# A nanobody against a RelE/ParE family toxin from Polaromonas

The target is a RelE/ParE family toxin from a type II toxin-antitoxin system of Polaromonas sp. The binder is a 114-residue nanobody, numbered sequentially along its chain rather than by an antibody scheme.

Target sequence: MAGIKPALHSPQASVDIENTIDYYLVEAPHMVEHFVDALENAIAHIQRSPGTGSPRYAVELNIPGLQFWTLANFPFSLFYMEHDDHLWVVRLVHMSRDIPPSLQAGVV

Starting nanobody: QVQLVESGGGLVQVGGSLRLSCVVSGSTIDRNLMGWYRQAPGKRREMVADIMYNGGAYYAGSVKGRFTISRDNAKKTSYLQMNNVKPEDTGVYYCRLLDPPPYWGQGTQVTVSS

This is the structural model for those sequences.
């Protein structure tokens, strides 16, 4: 009972993850295991240390409490919010792209 | 805008060596997966080597032990060292950023002469 909150995924975050895995399955199948490991490690990190994410986009997008954590060795960030009893994984976003307008839709 | 520029191609004798370089410009992302692909006449492009941001490298079976991929993250550059080249290594070599969306270089010709 270390106070670790479960991580729950928005529907859009689940689609982001699936699309990224599907992309690597076609384009670089040897990378899929590495991507899944990096994703799982990032989720474990935000569960243990939810306050360590970057709040860089919270003000710009007017989403109080929005944070992100970047996957090791991959150019993707998990966007998440800490709620009272869980972490809400909002999106998985490619670092070199503009933050999608639909990010706000995944917040609730 | 992201551009990938290959250099170092040319004519090389069977058993010889050649080093290809790829410089990435216009990208602010430094955790990208970089790779080299090649296309022989009349064939589809095939993967030659990929390299992760941390230096983890992966090779096609046909080049393993002969080619080495490396990267300099500060210079946004990948290198393909081609040793003990064979006639079947002839083709156009393309550098690629493999993470979505992918970007391709224009290619550099490598010709292995017997």
């Amino acid at each position: 009972m270390a106070g670790i909150k479960p991580a729950l995924h928005s529907p859009q975050a689940s689609v982001d993850i699936e699309n990224t895995i599907d992309y690597y399955l076609v384009e670089a199948p040897h990378m899929v295991e590495h991507f899944v490991d990096a994703l799982e490690n990032a989720i474990a990190h935000i569960q243990r240390s939810p306050g360590t994410g970057s709040p860089r986009y919270a003000v710009e997008l007017n989403i109080p409490g929005l944070q992100f954590w970047t996957l090791a060795n991959f150019p993707f960030s998990l966007f998440y919010m800490e709620h009272d009893d869980h972490l809400w994984v909002v999106r998985l976003v490619h670092m070199s792209r503009d933050i999608p307008p639909s990010l706000q839709a995944g917040v609730v | 805008q992201v551009q990938l520029v290959e250099s170092g191609g040319g004519l090389v004798q069977v058993g010889g060596s050649l080093r290809l370089s790829c410089v990435v410009s216009g990208s602010t992302i430094d955790r990208n997966l970089m790779g080299w692909y090649r296309q022989a006449p009349g064939k589809r492009r095939e993967m030659v080597a990929d390299i992760m941001y941390n230096g983890g490298a992966y090779y096609a079976g046909s080049v393993k032990g002969r080619f080495t991929i490396s990267r300099d993250n500060a210079k946004k550059t990948s290198y393909l060292q081609m040793n003990n080249v064979k006639p079947e290594d002839t083709g156009v070599y393309y550098c690629r950023l493999l993470d979505p969306p992918p970007y391709w270089g224009q290619g550099t010709q490598v010709t292995v002469s017997s």

The site on the toxin combines a helical stretch, bearing Tyr23, Tyr24, Glu27, His30, Met31 and His34, with two strand-and-loop segments, Thr70 to Pro75 and His94 to Arg97. All structures here are predicted, and the binding outcomes are computed from them rather than measured. Each mutant is made from the running best and compared with it.

## 1. p.Arg31Val

If p.Arg31Val is introduced, binding is predicted to weaken. In CDR1, Arg31 lies against the toxin's Thr70, Phe74 and Pro75 and hydrogen-bonds to the backbone of Leu71. Valine has neither that reach nor a side-chain donor, a likely cause, although the mutant cannot be placed with confidence.

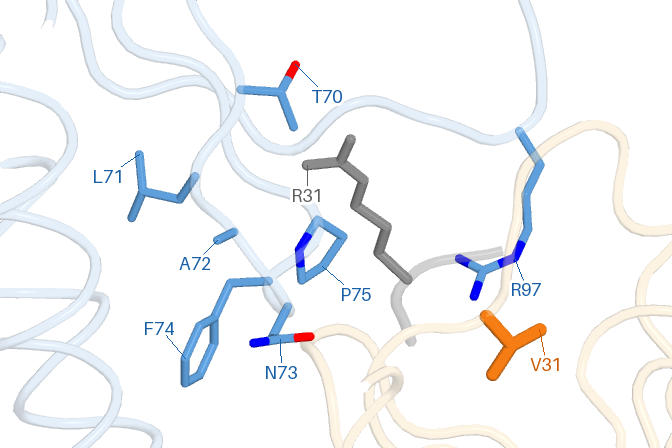
The site of p.Arg31Val near toxin Thr70 to Pro75, with the old side chain gray, the new one orange and target residues blue. Throughout, dashed lines are the polar contacts of just the one model drawn; the text counts only contacts that most of the models share.

## 2. p.Arg96Pro

Variant p.Arg96Pro shows a predicted loss in affinity. Arg96 of CDR3 forms a salt bridge with the toxin's Glu27. Proline removes the positive charge and constrains the backbone, and either could matter. No reliable binding arrangement emerges.

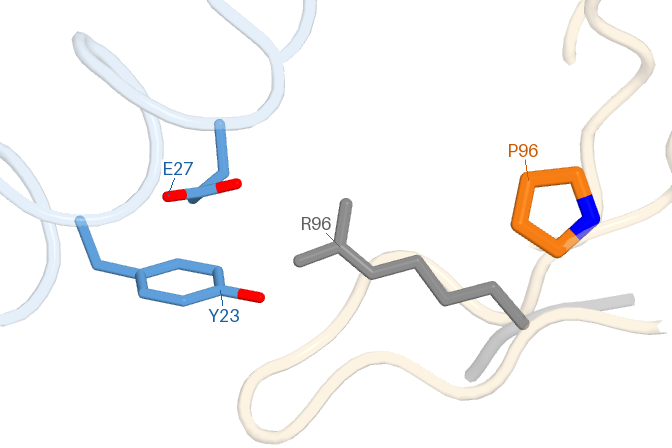
p.Arg96Pro, with toxin Tyr23 and Glu27.

## 3. p.Pro101Arg

The expected effect of p.Pro101Arg on affinity is beneficial. Pro101 of CDR3 only grazes the toxin's Arg97, and the arginine makes no consistent contact, so the gain seems indirect. Binder Arg31 now reaches toxin Asn73, binder Asp50 rests on toxin His30, and binder Arg96 bonds to the backbone of toxin Glu27. Meanwhile, binder Ile29 leaves toxin Met95 and Ser96, and binder Leu98 loses its backbone bond to toxin Tyr23. The mutation is carried forward.

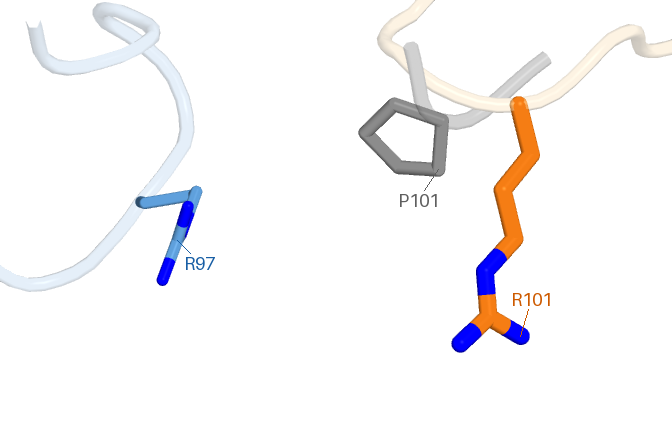
p.Pro101Arg, with toxin Arg97.

## 4. p.Leu33Ile

The model predicts impaired binding for p.Leu33Ile. Both side chains at this CDR1 position meet the toxin's Met31, and the mutant even adds contacts elsewhere, including a hydrogen bond from binder Asn54 to toxin Asn73. The contacts do not explain the loss, though isoleucine's branching near the backbone may fit less well.

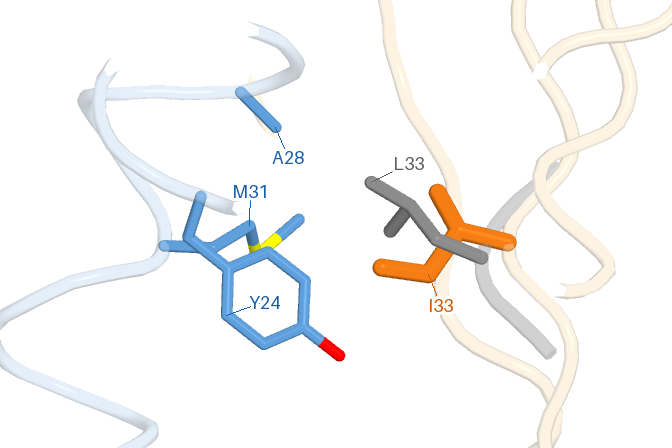
p.Leu33Ile, with toxin Tyr24, Ala28 and Met31.

## 5. p.Asn32Leu

The binder with p.Asn32Leu is predicted to bind more avidly than the running best. Asn32 in CDR1 merely brushes the toxin's Pro75 and His94, whereas leucine settles against Pro75. A nonpolar side chain plausibly suits the proline ring better than an amide does. This mutant becomes the running best.

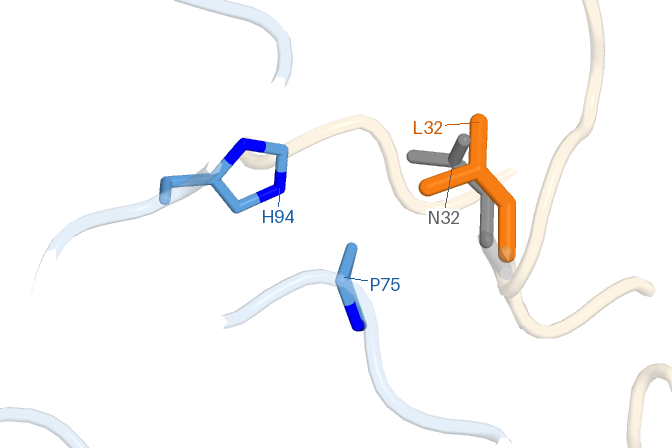
p.Asn32Leu, with toxin Pro75 and His94.

## 6. p.Asn54Gln

With p.Asn54Gln, binding is expected to weaken. Asn54 of CDR2 rests against the toxin's Asn73. Glutamine, longer by a methylene group, keeps that contact and adds a hydrogen bond to it through the binder's backbone. The contacts leave the decline unexplained, and show that an extra bond need not mean a better design.

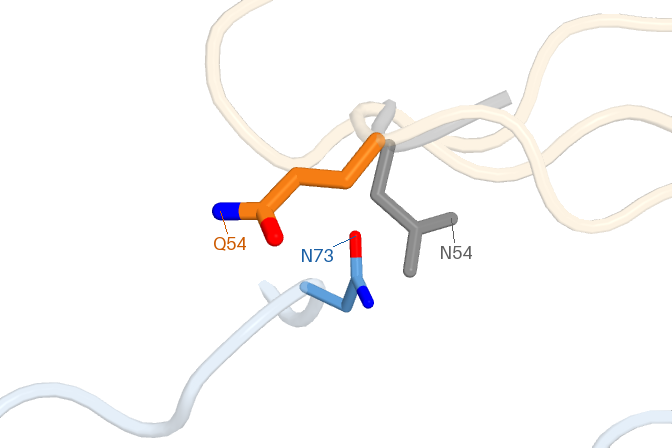
p.Asn54Gln, with toxin Asn73.

## 7. p.Pro100Tyr

Variant p.Pro100Tyr brings a computed gain in affinity. In the running best, Pro100 of CDR3 touches the toxin's His94 and makes a backbone hydrogen bond to its Tyr23. Tyrosine lies against both His94 and Arg97, and its backbone bonds to His94 instead. Binder Asp99 takes up a backbone bond to toxin Tyr23, while binder Leu98 gains contact with toxin Tyr23 and Tyr24. The broad aromatic ring and the resettled loop probably both help, and the mutation is retained.

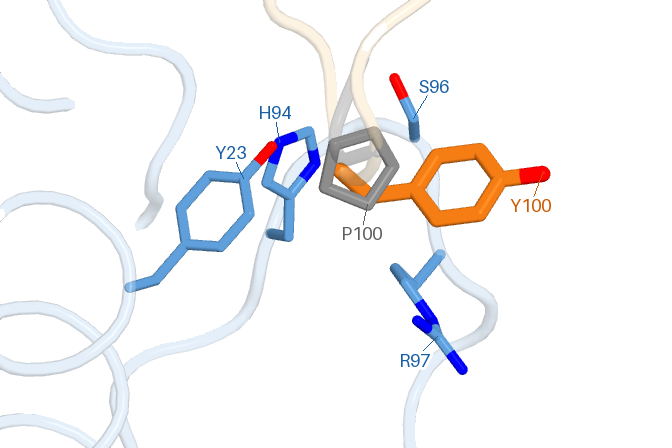
p.Pro100Tyr, with toxin Tyr23, His94, Ser96 and Arg97.

## 8. p.Leu98Phe

The predicted effect of p.Leu98Phe on affinity is detrimental. Leu98 of CDR3 nestles against the toxin's Tyr23, Tyr24 and Glu27, but phenylalanine only skims Tyr23, Glu27 and Ala28. Binder Asp99 and Arg101 lose their backbone bonds to toxin Tyr23, and binder Arg96 its bond to the toxin's Glu27 backbone. The rigid ring seems to fit poorly and unsettle its neighbors.

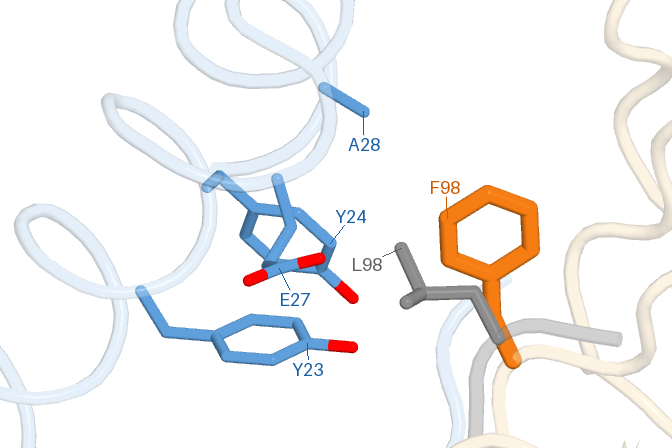
p.Leu98Phe, with toxin Tyr23, Tyr24, Glu27 and Ala28.

## 9. p.Met52Ser

Modelling of p.Met52Ser indicates severely impaired binding. Met52 in CDR2 spans the toxin's Met31, His34 and Phe74, linking the helix to a loop. Serine keeps only a faint contact with Met31. The small polar side chain presumably leaves this largely hydrophobic patch uncovered.

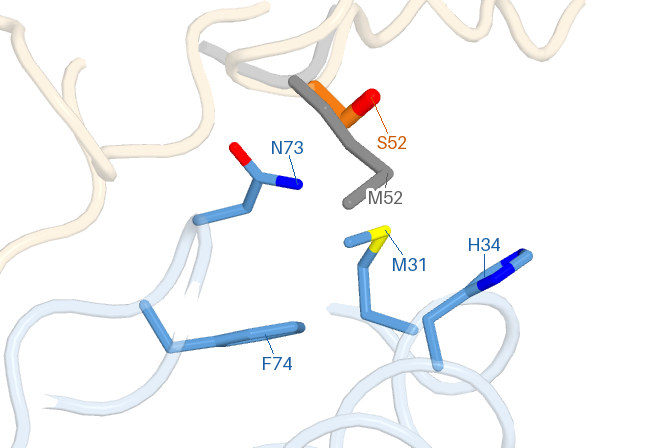
p.Met52Ser, with toxin Met31, His34, Asn73 and Phe74.

## 10. p.Tyr53Ser

The binder with p.Tyr53Ser should, by prediction, bind about as avidly as the running best. Tyr53 of CDR2 hardly meets the toxin's Asn73, while serine hydrogen-bonds to it. Such a bond may do little more than replace one to water. The running best keeps its tyrosine.

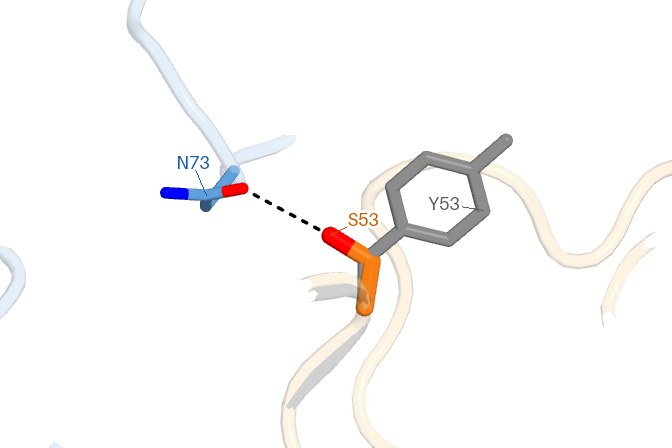
p.Tyr53Ser, with toxin Asn73.

## 11. p.Arg96Asp

If p.Arg96Asp is introduced, binding is predicted to weaken sharply. Binder Arg96 now holds the toxin's Glu27 by both a salt bridge and a bond to its backbone. Aspartate would set a negative charge opposite another, and no trustworthy complex is obtained. Together with the proline mutant, this suggests that the charge pairing matters.

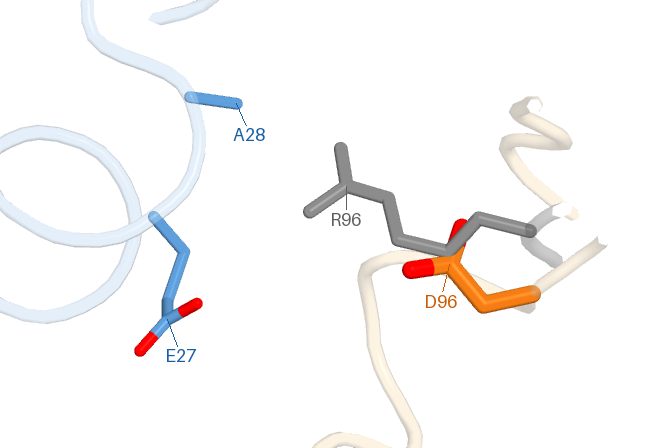
p.Arg96Asp, with toxin Glu27 and Ala28.

## 12. p.Asp50Leu

Variant p.Asp50Leu shows a large computed loss in affinity. Asp50 of CDR2 lies against the toxin's His30 and hydrogen-bonds to it. Leucine cannot make that bond, and the nanobody adopts a different orientation, with Leu50 on toxin Ile21. The polar pairing may therefore help to set how the binder docks.

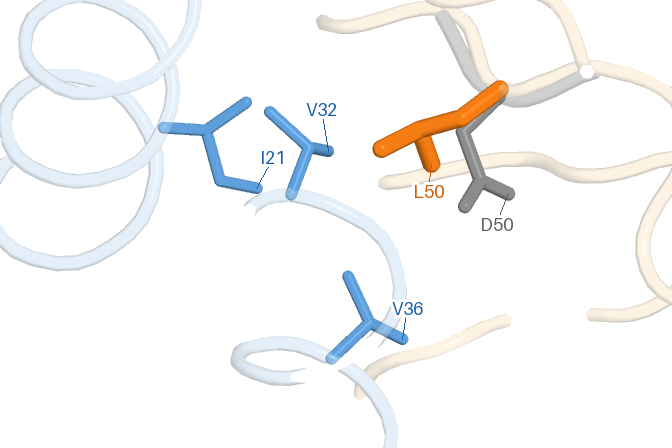
p.Asp50Leu, with the old binder laid onto the new pose, near toxin Ile21, Val32 and Val36.

## 13. p.Arg31Pro

The expected effect of p.Arg31Pro on affinity is strongly detrimental. Binder Arg31 by now touches the toxin's Thr70, Asn73, Phe74, Pro75 and Met95, and still bonds to the Leu71 backbone. The mutant's placement is uncertain. Like valine, proline lacks the length and donors that this loop appears to need, and it may also distort CDR1.

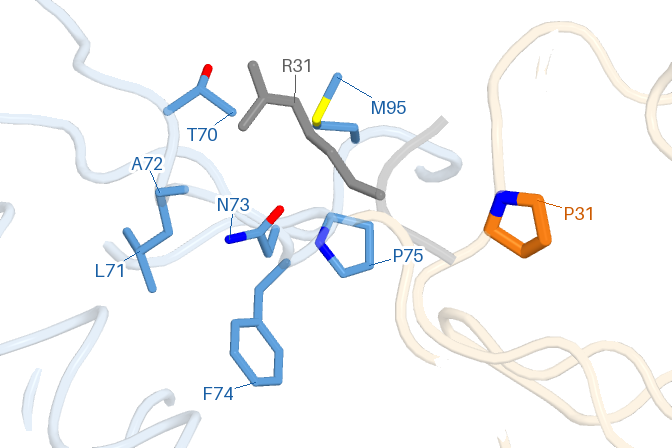
p.Arg31Pro laid onto the earlier design's pose, with toxin Thr70 to Pro75 and Met95.

## 14. p.Asp99Ser

The model predicts essentially unaltered binding for p.Asp99Ser. Asp99 of CDR3 hydrogen-bonds to the toxin's Ser96 and, through its own backbone, to toxin Tyr23. Serine keeps only the backbone bond, which suggests that the bond to Ser96 adds little. The mutation is not adopted.

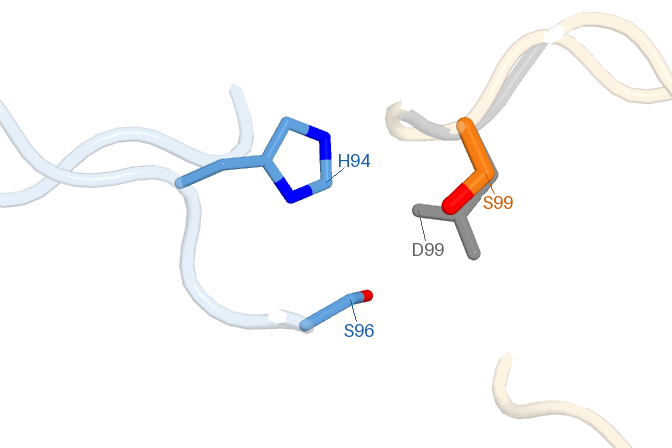
p.Asp99Ser, with toxin His94 and Ser96.

## 15. p.Leu33Arg

The binder with p.Leu33Arg is expected to bind far less avidly than the running best. Arginine puts a long, charged side chain where leucine meets the toxin's nonpolar Met31, and the model finds no dependable docking. Since isoleucine also falls short, both shape and hydrophobicity probably count here.

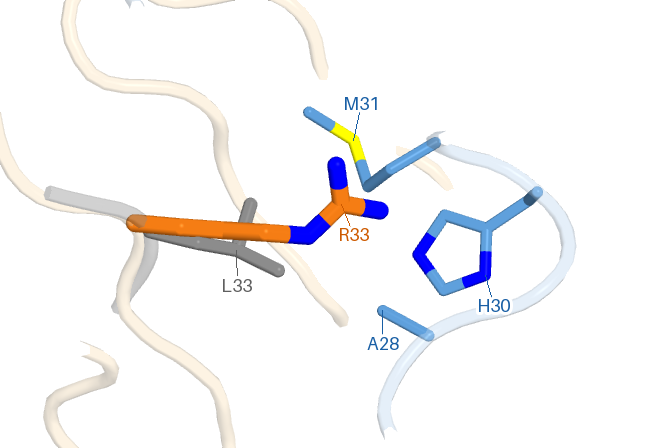
p.Leu33Arg laid onto the earlier design's pose, with toxin Ala28, His30 and Met31.

## 16. p.Arg101Gly

With p.Arg101Gly, predicted binding weakens greatly. In the running best, binder Arg101 makes a backbone bond to the toxin's Tyr23; glycine has no lasting contact. Binder Leu98 leaves toxin Tyr23 and Tyr24, and binder Arg96 loses its bond to the toxin's Glu27 backbone. New contacts from binder Ile29 and Leu33 do not compensate. Arginine may support a CDR3 shape that flexible glycine cannot hold and rigid proline cannot quite adopt.

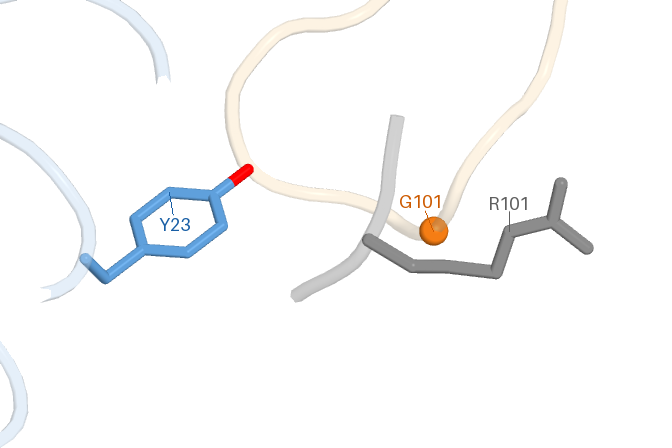
p.Arg101Gly, with toxin Tyr23.

## 17. p.Tyr58Ser

Variant p.Tyr58Ser gives no appreciable change in predicted affinity. Tyr58 of CDR2 lies on the toxin's His30 and His34 and hydrogen-bonds to the latter, while serine scarcely reaches His30. The contacts do not explain why losing the ring costs so little. Tyrosine stays in the running best.

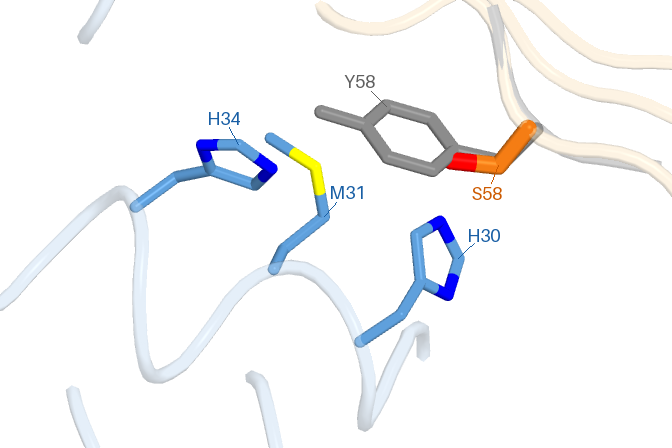
p.Tyr58Ser, with toxin His30, Met31 and His34.

## 18. p.Tyr53Gln

Little or no effect on affinity is expected from p.Tyr53Gln. Glutamine, like tyrosine, makes only glancing contact with the toxin's Asn73. Taken with the serine mutant, this points to a tolerant position at the rim of the interface, and the running best is unchanged.

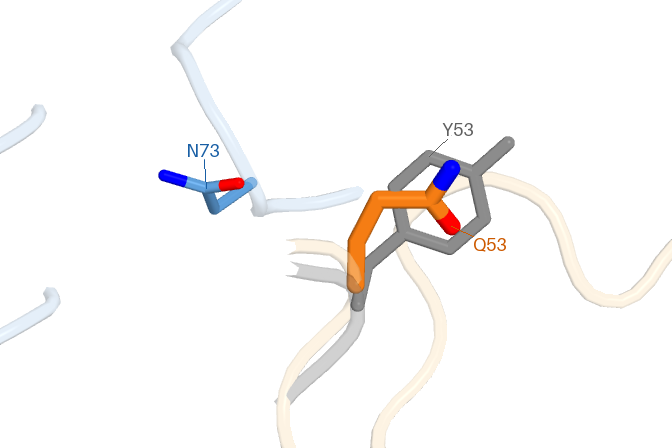
p.Tyr53Gln, with toxin Asn73.

## 19. p.Leu98Val

Modelling of p.Leu98Val indicates impaired binding. Valine keeps leucine's contact with the toxin's Tyr23 but not those with Tyr24 and Glu27, and binder Arg101 loses its backbone bond to toxin Tyr23. With valine apparently too short and phenylalanine too bulky, leucine seems the closest fit.

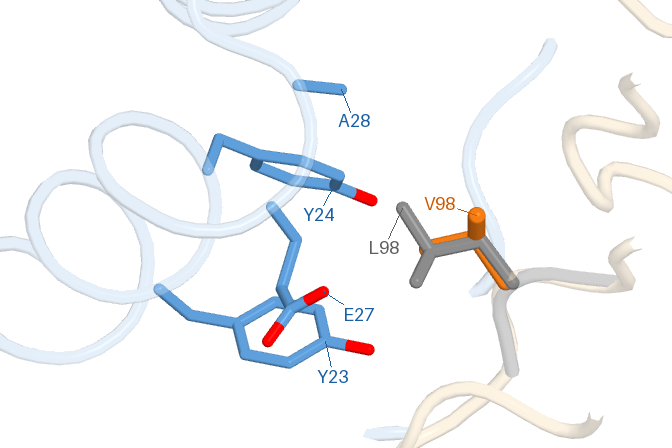
p.Leu98Val, with toxin Tyr23, Tyr24, Glu27 and Ala28.

## The final design and what the target favors

The best design overall is mutant 7, which carries p.Asn32Leu + p.Pro100Tyr + p.Pro101Arg. It is predicted to bind far better than the starting nanobody, and its interface is modelled with confidence.

Final nanobody: QVQLVESGGGLVQVGGSLRLSCVVSGSTIDRLLMGWYRQAPGKRREMVADIMYNGGAYYAGSVKGRFTISRDNAKKTSYLQMNNVKPEDTGVYYCRLLDYRPYWGQGTQVTVSS

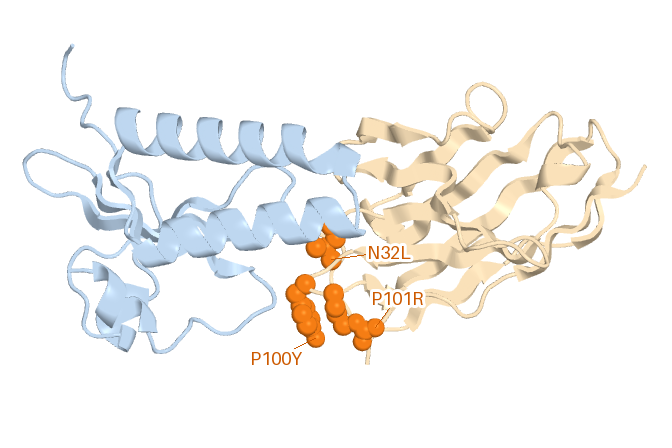
The final complex, with the toxin pale blue, the binder pale orange and the side chains that differ from the start as orange spheres.

The predictions favor a binder with polar anchors at positions 31, 50 and 96: a long arginine across the toxin's Thr70 to Pro75 segment, an aspartate at its His30, and an arginine opposite its Glu27. They also favor well-fitted nonpolar side chains, with binder Leu32 on toxin Pro75, binder Leu33 and Met52 on toxin Met31, and binder Leu98 against toxin Tyr23 and Tyr24. In CDR3, tyrosine is preferred at 100 to cover toxin His94 and Arg97, and arginine at 101, apparently for the loop's shape.

Binder positions 53, 58 and 99 tolerate the substitutions tried, while 54 does better with asparagine than glutamine. The predictions argue against shortening the arginine anchors, reversing the charge at 96, making 50 hydrophobic or 52 small and polar, reshaping the leucines at 33 and 98, and placing a charge at 33 or glycine at 101.